The nanobody covered a mostly helical surface of an HPt domain-containing protein from Planctomycetota, where exposed hydrophobic side chains lay among charged and polar ones. The structures and outcomes described here were all computed, and none was tested by experiment.

Target sequence: MEFNINPNHQQQPTNRLVSTYSGDPEIHDLVVEFVREMPHRVRLANEAFMRGDRLRLQFWAHQMHGGAGGYGFLEISKKAAILEKTISTNQPLENIFQALLVVTNLCERASAN

Starting nanobody (VHH): QVQLVESGGGSVQAGGSLRLSCAASGVTFPPYIMGWFRQAPGKQREFVAAINEGGDIAYYADSVKGRFTITRDNAKNTMYLQMDSLKPEDTAVYYCNARVQHSEYRSGTYWGQGTQVTVSS

Folding the sequences together gives this model.
């Protein structure tokens, strides 16, 4: 798992992860809606972690792994797969949280444009 | 505009105590998760502790359980880490982390600048 060892002291709005479908008029509205839901999805994942709800967090990771690529977010799908695996192989809590940080950071930066 | 400012770091002898603070500004309501991470030179950043919005659920890394206590004061938007029975292996830069939900600001994860903790033998 890769972390930014020297994280930005504050998240910068201009560090966007743009969908590979940003220029596709046929699905752009679907990408916009997917991105709009992202803050809520991130909150649900973090709350599942804080409750110790491993099954819900694993399901969340599974859905992001399987779905994010279809909205043009392959990096999110890749990191969600890592999170899913850290949960399914019962890795230590800190490894799970670190994987969750990576995927949720990407989710927070997602952009349709 | 969300800003996290850490304080309370310093040098202490093994067995001593320090209390770190992290003040959040630019939020309209308390961050829904706050936490501490640390990074020693040449090592990966590691989780230390996290606390929920209500302050009633906290998680700790195994290496700090029983020695560290995370708390928060939502009236001040400030989180604390009480570090007791400190060991040289606790030496690291400690980073505050907060997760914020807001429809007008970018929701996201915010980090402080880090505060150095040094524990001497």
């Amino acid at each position: 798992m890769e972390f930014n060892i020297n994280p930005n002291h504050q998240q910068q709005p201009t560090n966007r992860l743009v969908s590979t479908y940003s220029g596709d008029p046929e699905i752009h509205d679907l990408v916009v809606e997917f991105v709009r839901e992202m803050p809520h999805r991130v909150r649900l994942a973090n709350e599942a972690f804080m409750r110790g709800d491993r099954l819900r967090l694993q399901f969340w990771a599974h859905q992001m792994h399987g779905g994010a690529g279809g909205y043009g977010f392959l990096e999110i799908s890749k990191k969600a797969a890592i999170l899913e695996k850290t949960i399914s192989t019962n890795q230590p809590l800190e490894n799970i949280f670190q994987a969750l940080l990576v995927v949720t950071n990407l989710c927070e930066r997602a952009s349709a444009n | 505009q969300v800003q996290l400012v850490e304080s309370g770091g310093g040098s202490v002898q093994a067995g001593g105590s320090l209390r770190l603070s992290c003040a959040a500004s630019g939020v309209t309501f308390p961050p829904y998760i706050m936490g501490w991470f640390r990074q020693a030179p040449g090592k990966q950043r590691e989780f230390v502790a996290a606390i929920n919005e209500g302050g009633d659920i906290a998680y700790y890394a195994d290496s700090v359980k029983g020695r560290f206590t995370i708390t928060r004061d939502n009236a001040k938007n400030t989180m604390y880490l009480q570090m007791d029975s400190l060991k040289p292996e606790d030496t690291a830069v400690y980073y505050c982390n907060a997760r914020v939900q807001h429809s007008e600001y970018r929701s996201g994860t915010y980090w402080g600048q880090g505060t150095q903790v040094t524990v001497s033998s």

Residues are numbered sequentially along each chain, without an antibody numbering scheme. Each mutant was built on the best design so far, called the baseline, and compared with it.

Y32D, in CDR1, lowered predicted affinity. The tyrosine had packed against the target's R43 and N46 and hydrogen-bonded to N46, whereas the mutant had no reliable pose. Aspartate could in principle pair with an arginine, but it probably lacked the reach and flat surface of the ring.

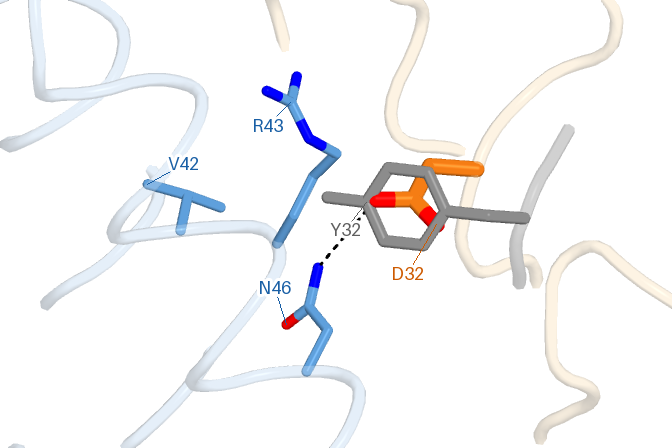
Y32D beside target V42, R43 and N46, with the old side chain in gray, the new one in orange and target residues in blue. Dashes in these pictures mark polar contacts in a single prediction; the text counts only contacts that most of the models share.

With I51W, in CDR2, the nanobody was less likely to bind, by the model. The isoleucine had only grazed target M50, and the mutant could not be placed with confidence. So slight a contact does not explain the loss, though tryptophan may have been too large for the nanobody's own fold.

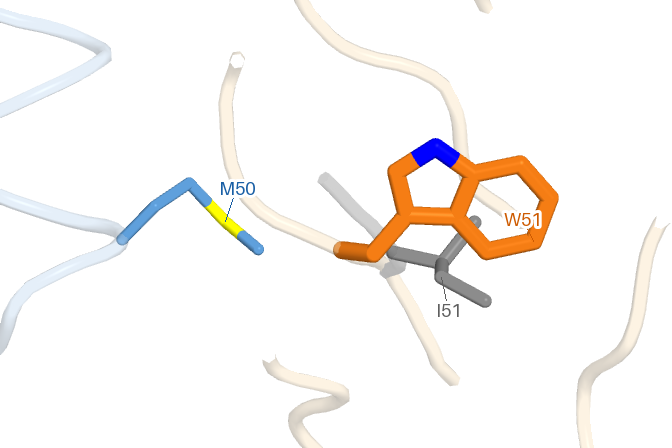
I51W near target M50, with the mutant laid onto the baseline's pose.

Y59M, also in CDR2, made the modelled interaction much stronger and became the baseline. The tyrosine had hydrogen-bonded to the backbone of target F49, M50 and G52 while packing on F49, M50 and L93. Methionine gave up those bonds but kept the packing, the pose shifted, and binder Q101 gained a hydrogen bond to target R43. A flexible, nonpolar chain may have let the nanobody settle better against this hydrophobic patch.

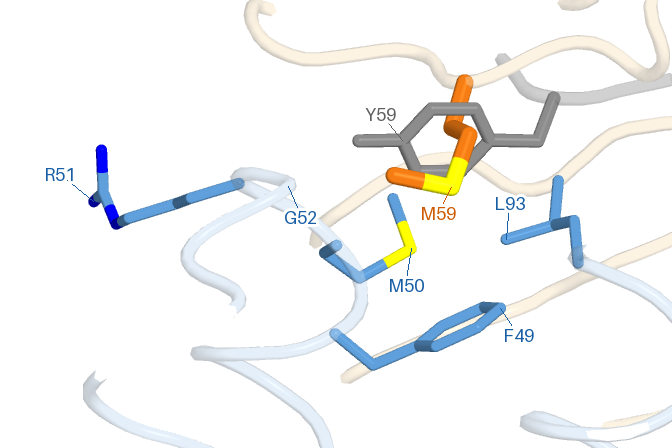
Y59M among target F49, M50, R51, G52 and L93.

Predicted affinity fell sharply with Y32D/I33P/M59Y, which yielded no trustworthy pose. The mutant reversed the gain at position 59, repeated the aspartate at 32, and put proline in place of a CDR1 isoleucine that had packed on target N46 and M50. The proline's share of the loss could not be separated from the rest.

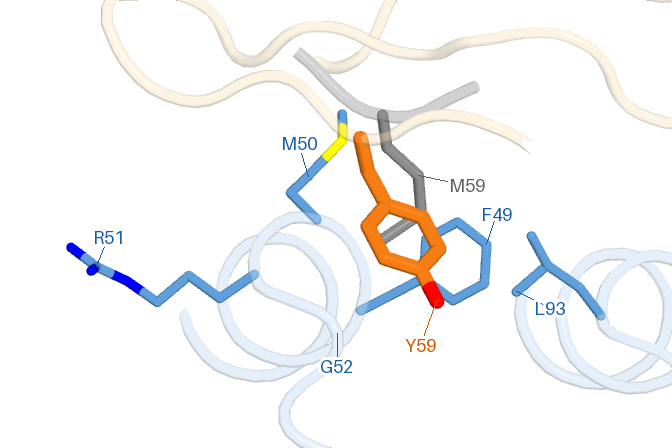
M59Y among target F49, M50, R51, G52 and L93.

Y32R/A50Y/I51L was computed to be strongly unfavorable, and its placement was uncertain. Arginine at 32 would have brought a positive charge close to target R43, while tyrosine added bulk where the small CDR2 residue A50 had rested on target M50. Either could have contributed, as could the leucine at 51.

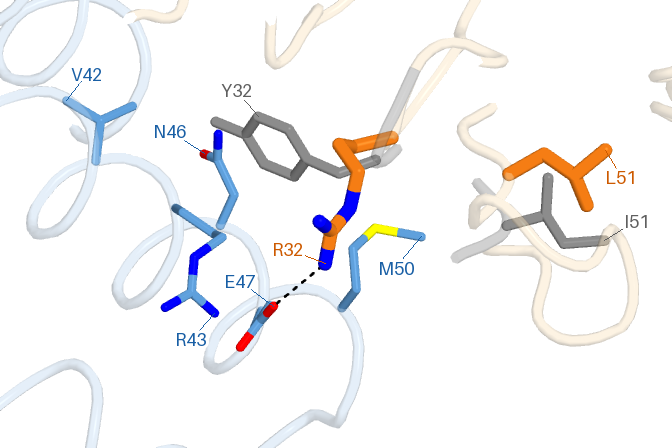
Y32R and I51L with target V42, R43, N46, E47 and M50.

Y32L alone left the nanobody far less likely to bind, by the model. No dependable pose replaced the one in which tyrosine met target R43 and N46. Leucine is hydrophobic but has neither a ring nor a hydroxyl, which suggested that nonpolar bulk was not enough here.

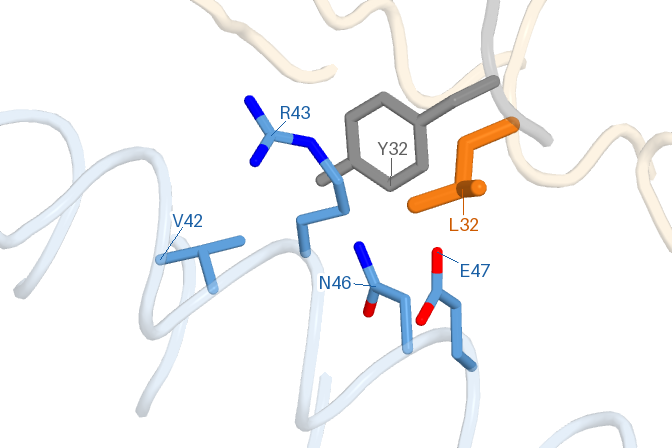
Y32L beside target V42, R43, N46 and E47.

For Y32P/E104D/Y105L, the modelled interaction became much weaker, with no convincing pose. In CDR3, E104 had only brushed target R36 and P39, and Y105 had packed on R36. Losing Y32 might have been enough to account for the result, so little could be learned about the CDR3 mutations.

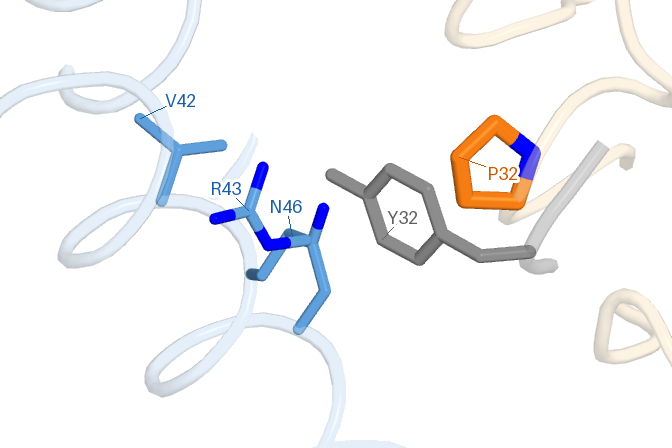
Y32P beside target V42, R43 and N46.

A50W/M59F/R106I decreased predicted affinity. Tryptophan at 50 extended its packing beyond target M50 to N46, F97 and L101, and phenylalanine at 59 kept F49 and L93 but traded M50 for F97. Position 106, in CDR3, stayed in marginal contact with target P39. The pose shifted, and binder W111 picked up target I5 while binder T109 lost its backbone hydrogen bond to target E108. The larger rings may have filled the hydrophobic patch at the expense of the fit along CDR3.

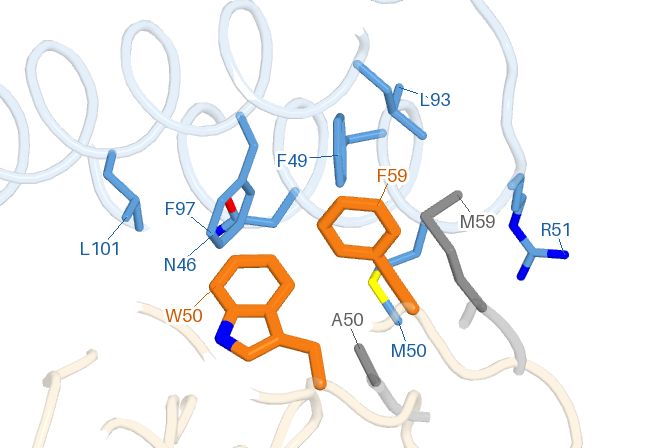
A50W and M59F with target N46, F49, M50, R51, L93, F97 and L101.

Y110L, in CDR3, brought a steep fall in predicted affinity. Leucine packed on target Q11, which the tyrosine had scarcely touched, but binder Y32 lost its hydrogen bond to target N46. The local contact did not explain the outcome, and Y110 may instead have helped hold the loops in position.

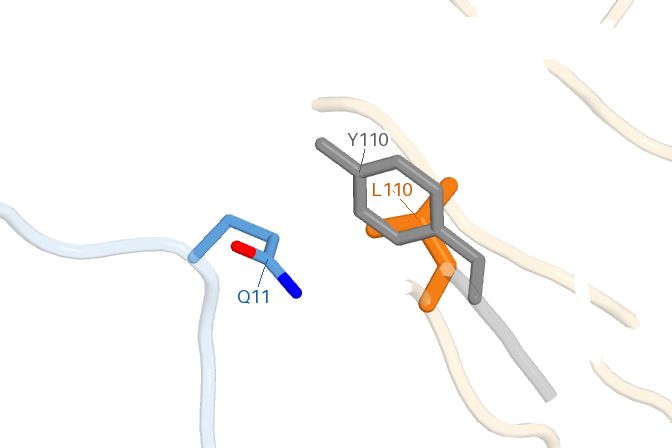
Y110L next to target Q11.

R99Q, at the base of CDR3, was computed to be highly unfavorable. Arginine had packed on target N46 and hydrogen-bonded to N46 and T104, whereas glutamine made only glancing contact with target N46, L101 and E108. The bond from binder Q101 to target R43 also disappeared. A shorter, neutral side chain seemed unable to anchor this part of the loop.

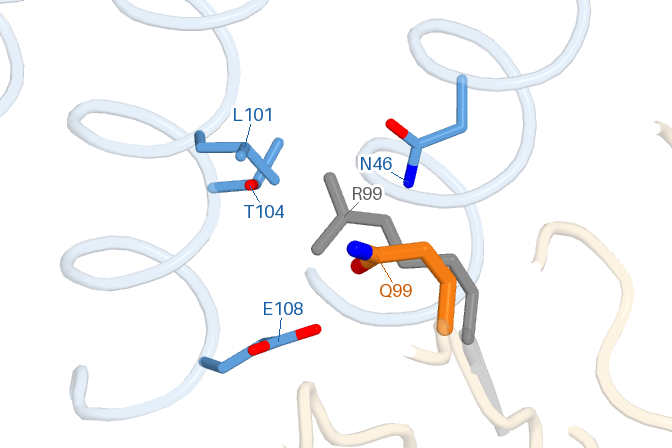
R99Q among target N46, L101, T104 and E108.

Predicted affinity rose with R106Y, which joined Y59M in the baseline. Both the old and new side chains just skimmed target P39, but the neighboring binder S107 gained a hydrogen bond to target E108. The benefit may therefore have been indirect, through the way CDR3 lay on the surface.

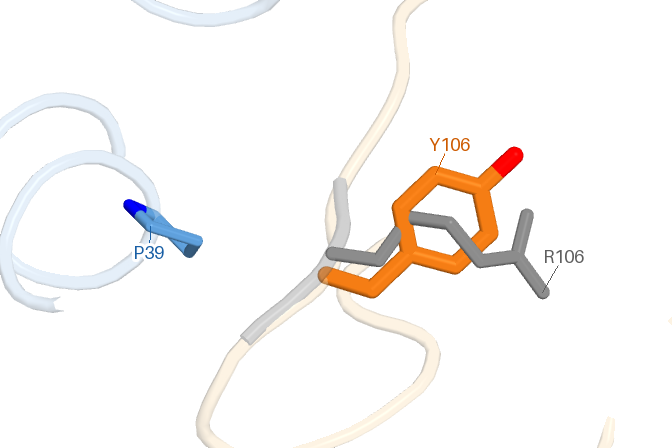
R106Y near target P39.

S107V, in CDR3, left predicted affinity essentially unchanged and was not carried forward. Serine had packed on target P39 and hydrogen-bonded to E108. Valine lost the bond but packed on both P39 and V42, apparently an even exchange of polar for hydrophobic contact.

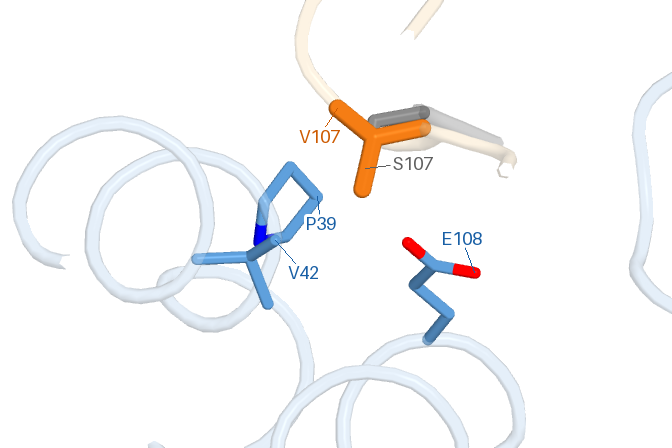
S107V with target P39, V42 and E108.

Y32E made the modelled interaction far weaker, and the pose could no longer be trusted. Glutamate reaches farther than aspartate, yet it did not replace the tyrosine's contacts with target R43 and N46 either. Opposite charge alone appeared to be a poor substitute for the ring and hydroxyl.

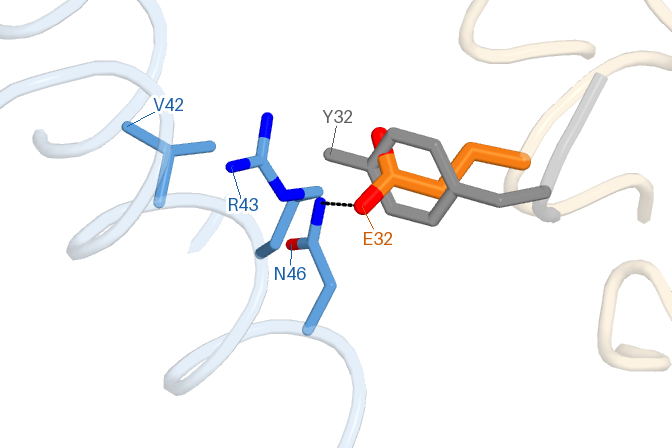
Y32E beside target V42, R43 and N46.

The Y32W/M59T/S107G mutant was much less likely to bind, by the model, and had no well-defined pose. Tryptophan kept an aromatic ring at 32 but changed its size and hydrogen-bonding geometry. Threonine shortened the side chain that had packed on target M50 and L93, and glycine removed the serine's hydroxyl near target E108. No single mutation could be blamed.

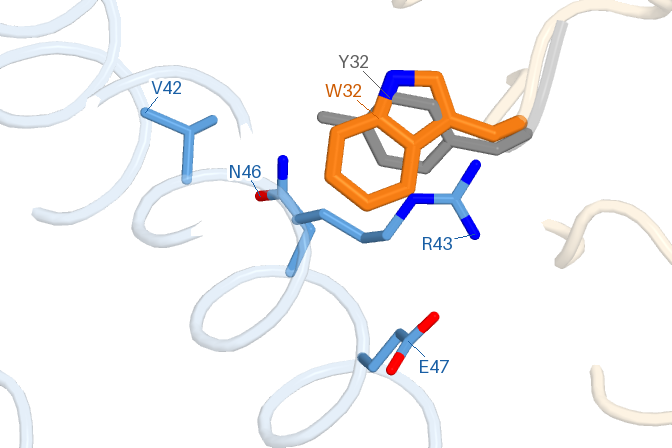
Y32W beside target V42, R43, N46 and E47.

R99K/Y105R/S107V increased predicted affinity, and all three CDR3 mutations entered the baseline. In this background R99 had simply packed on target N46, and lysine reached F97 as well, with a shift in pose. Arginine at 105 kept the packing on target R36 and added a hydrogen bond to its backbone, despite their like charges. Valine at 107 again exchanged the bond to target E108 for packing on V42. Since S107V alone had been neutral, the gain probably involved one or both of the other mutations.

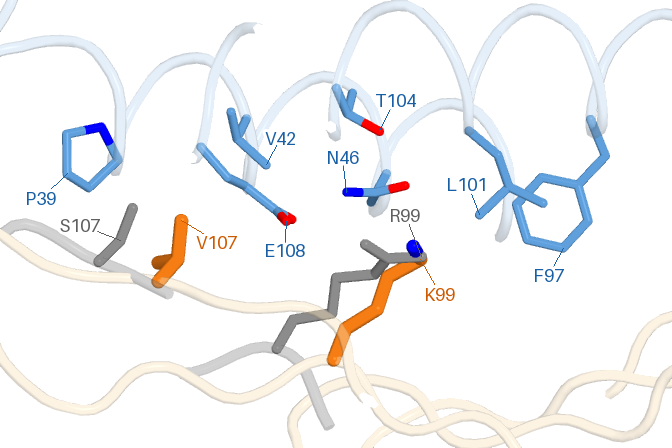
R99K and S107V with target P39, V42, N46, F97, L101, T104 and E108.

G108N, in CDR3, made no appreciable difference to the modelled interaction, and glycine was retained. Both residues lay at the very edge of contact with target E108, so the added amide seemed to find no useful partner.

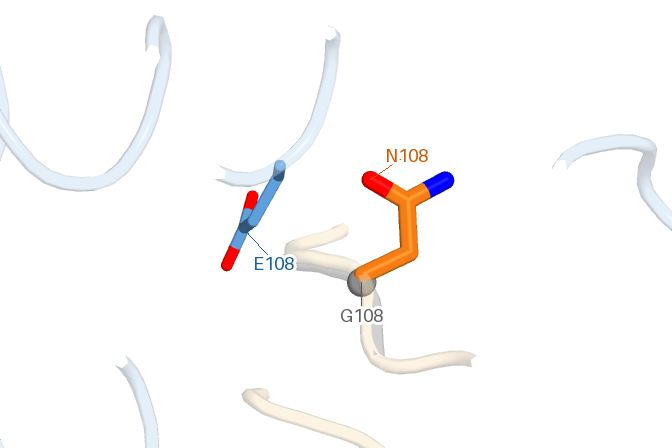
G108N near target E108.

The best design overall was Y59M/R99K/Y105R/R106Y/S107V. It had a confidently modelled interface and was predicted to bind far better than the starting nanobody.

Final sequence: QVQLVESGGGSVQAGGSLRLSCAASGVTFPPYIMGWFRQAPGKQREFVAAINEGGDIAMYADSVKGRFTITRDNAKNTMYLQMDSLKPEDTAVYYCNAKVQHSERYVGTYWGQGTQVTVSS

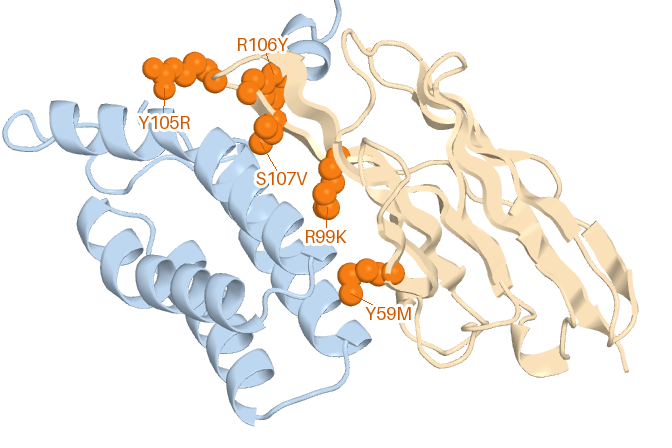
The final complex, with the target in pale blue, the nanobody in pale orange and side chains that differ from the start as orange spheres.

The predictions favored a binder that covered the target's hydrophobic patch while keeping polar contacts to R43 and N46. On the patch, a flexible methionine at 59 met target F49, M50 and L93, binder I33 and A50 lay against M50, and framework F37 and F47 covered F97. Binder Y32 packed on target R43 and hydrogen-bonded to N46, while binder Q101 added a hydrogen bond and E53 a salt bridge to R43.

In CDR3, the model preferred a long, basic side chain at 99 against target N46. It also favored tyrosine at 106, which in the final design packed on target Q11, Q12 and P13. Arginine at 105 sat well by target R36, serine or valine served at 107 by P39, and binder T109 hydrogen-bonded to target E108. The predictions argued against replacing Y32, since every mutant that did so lost a reliable pose, and against tryptophan at 51, glutamine at 99 and leucine at 110. Large rings at 50 and 59 were also disfavored, although the evidence at 50 came only from combined mutations.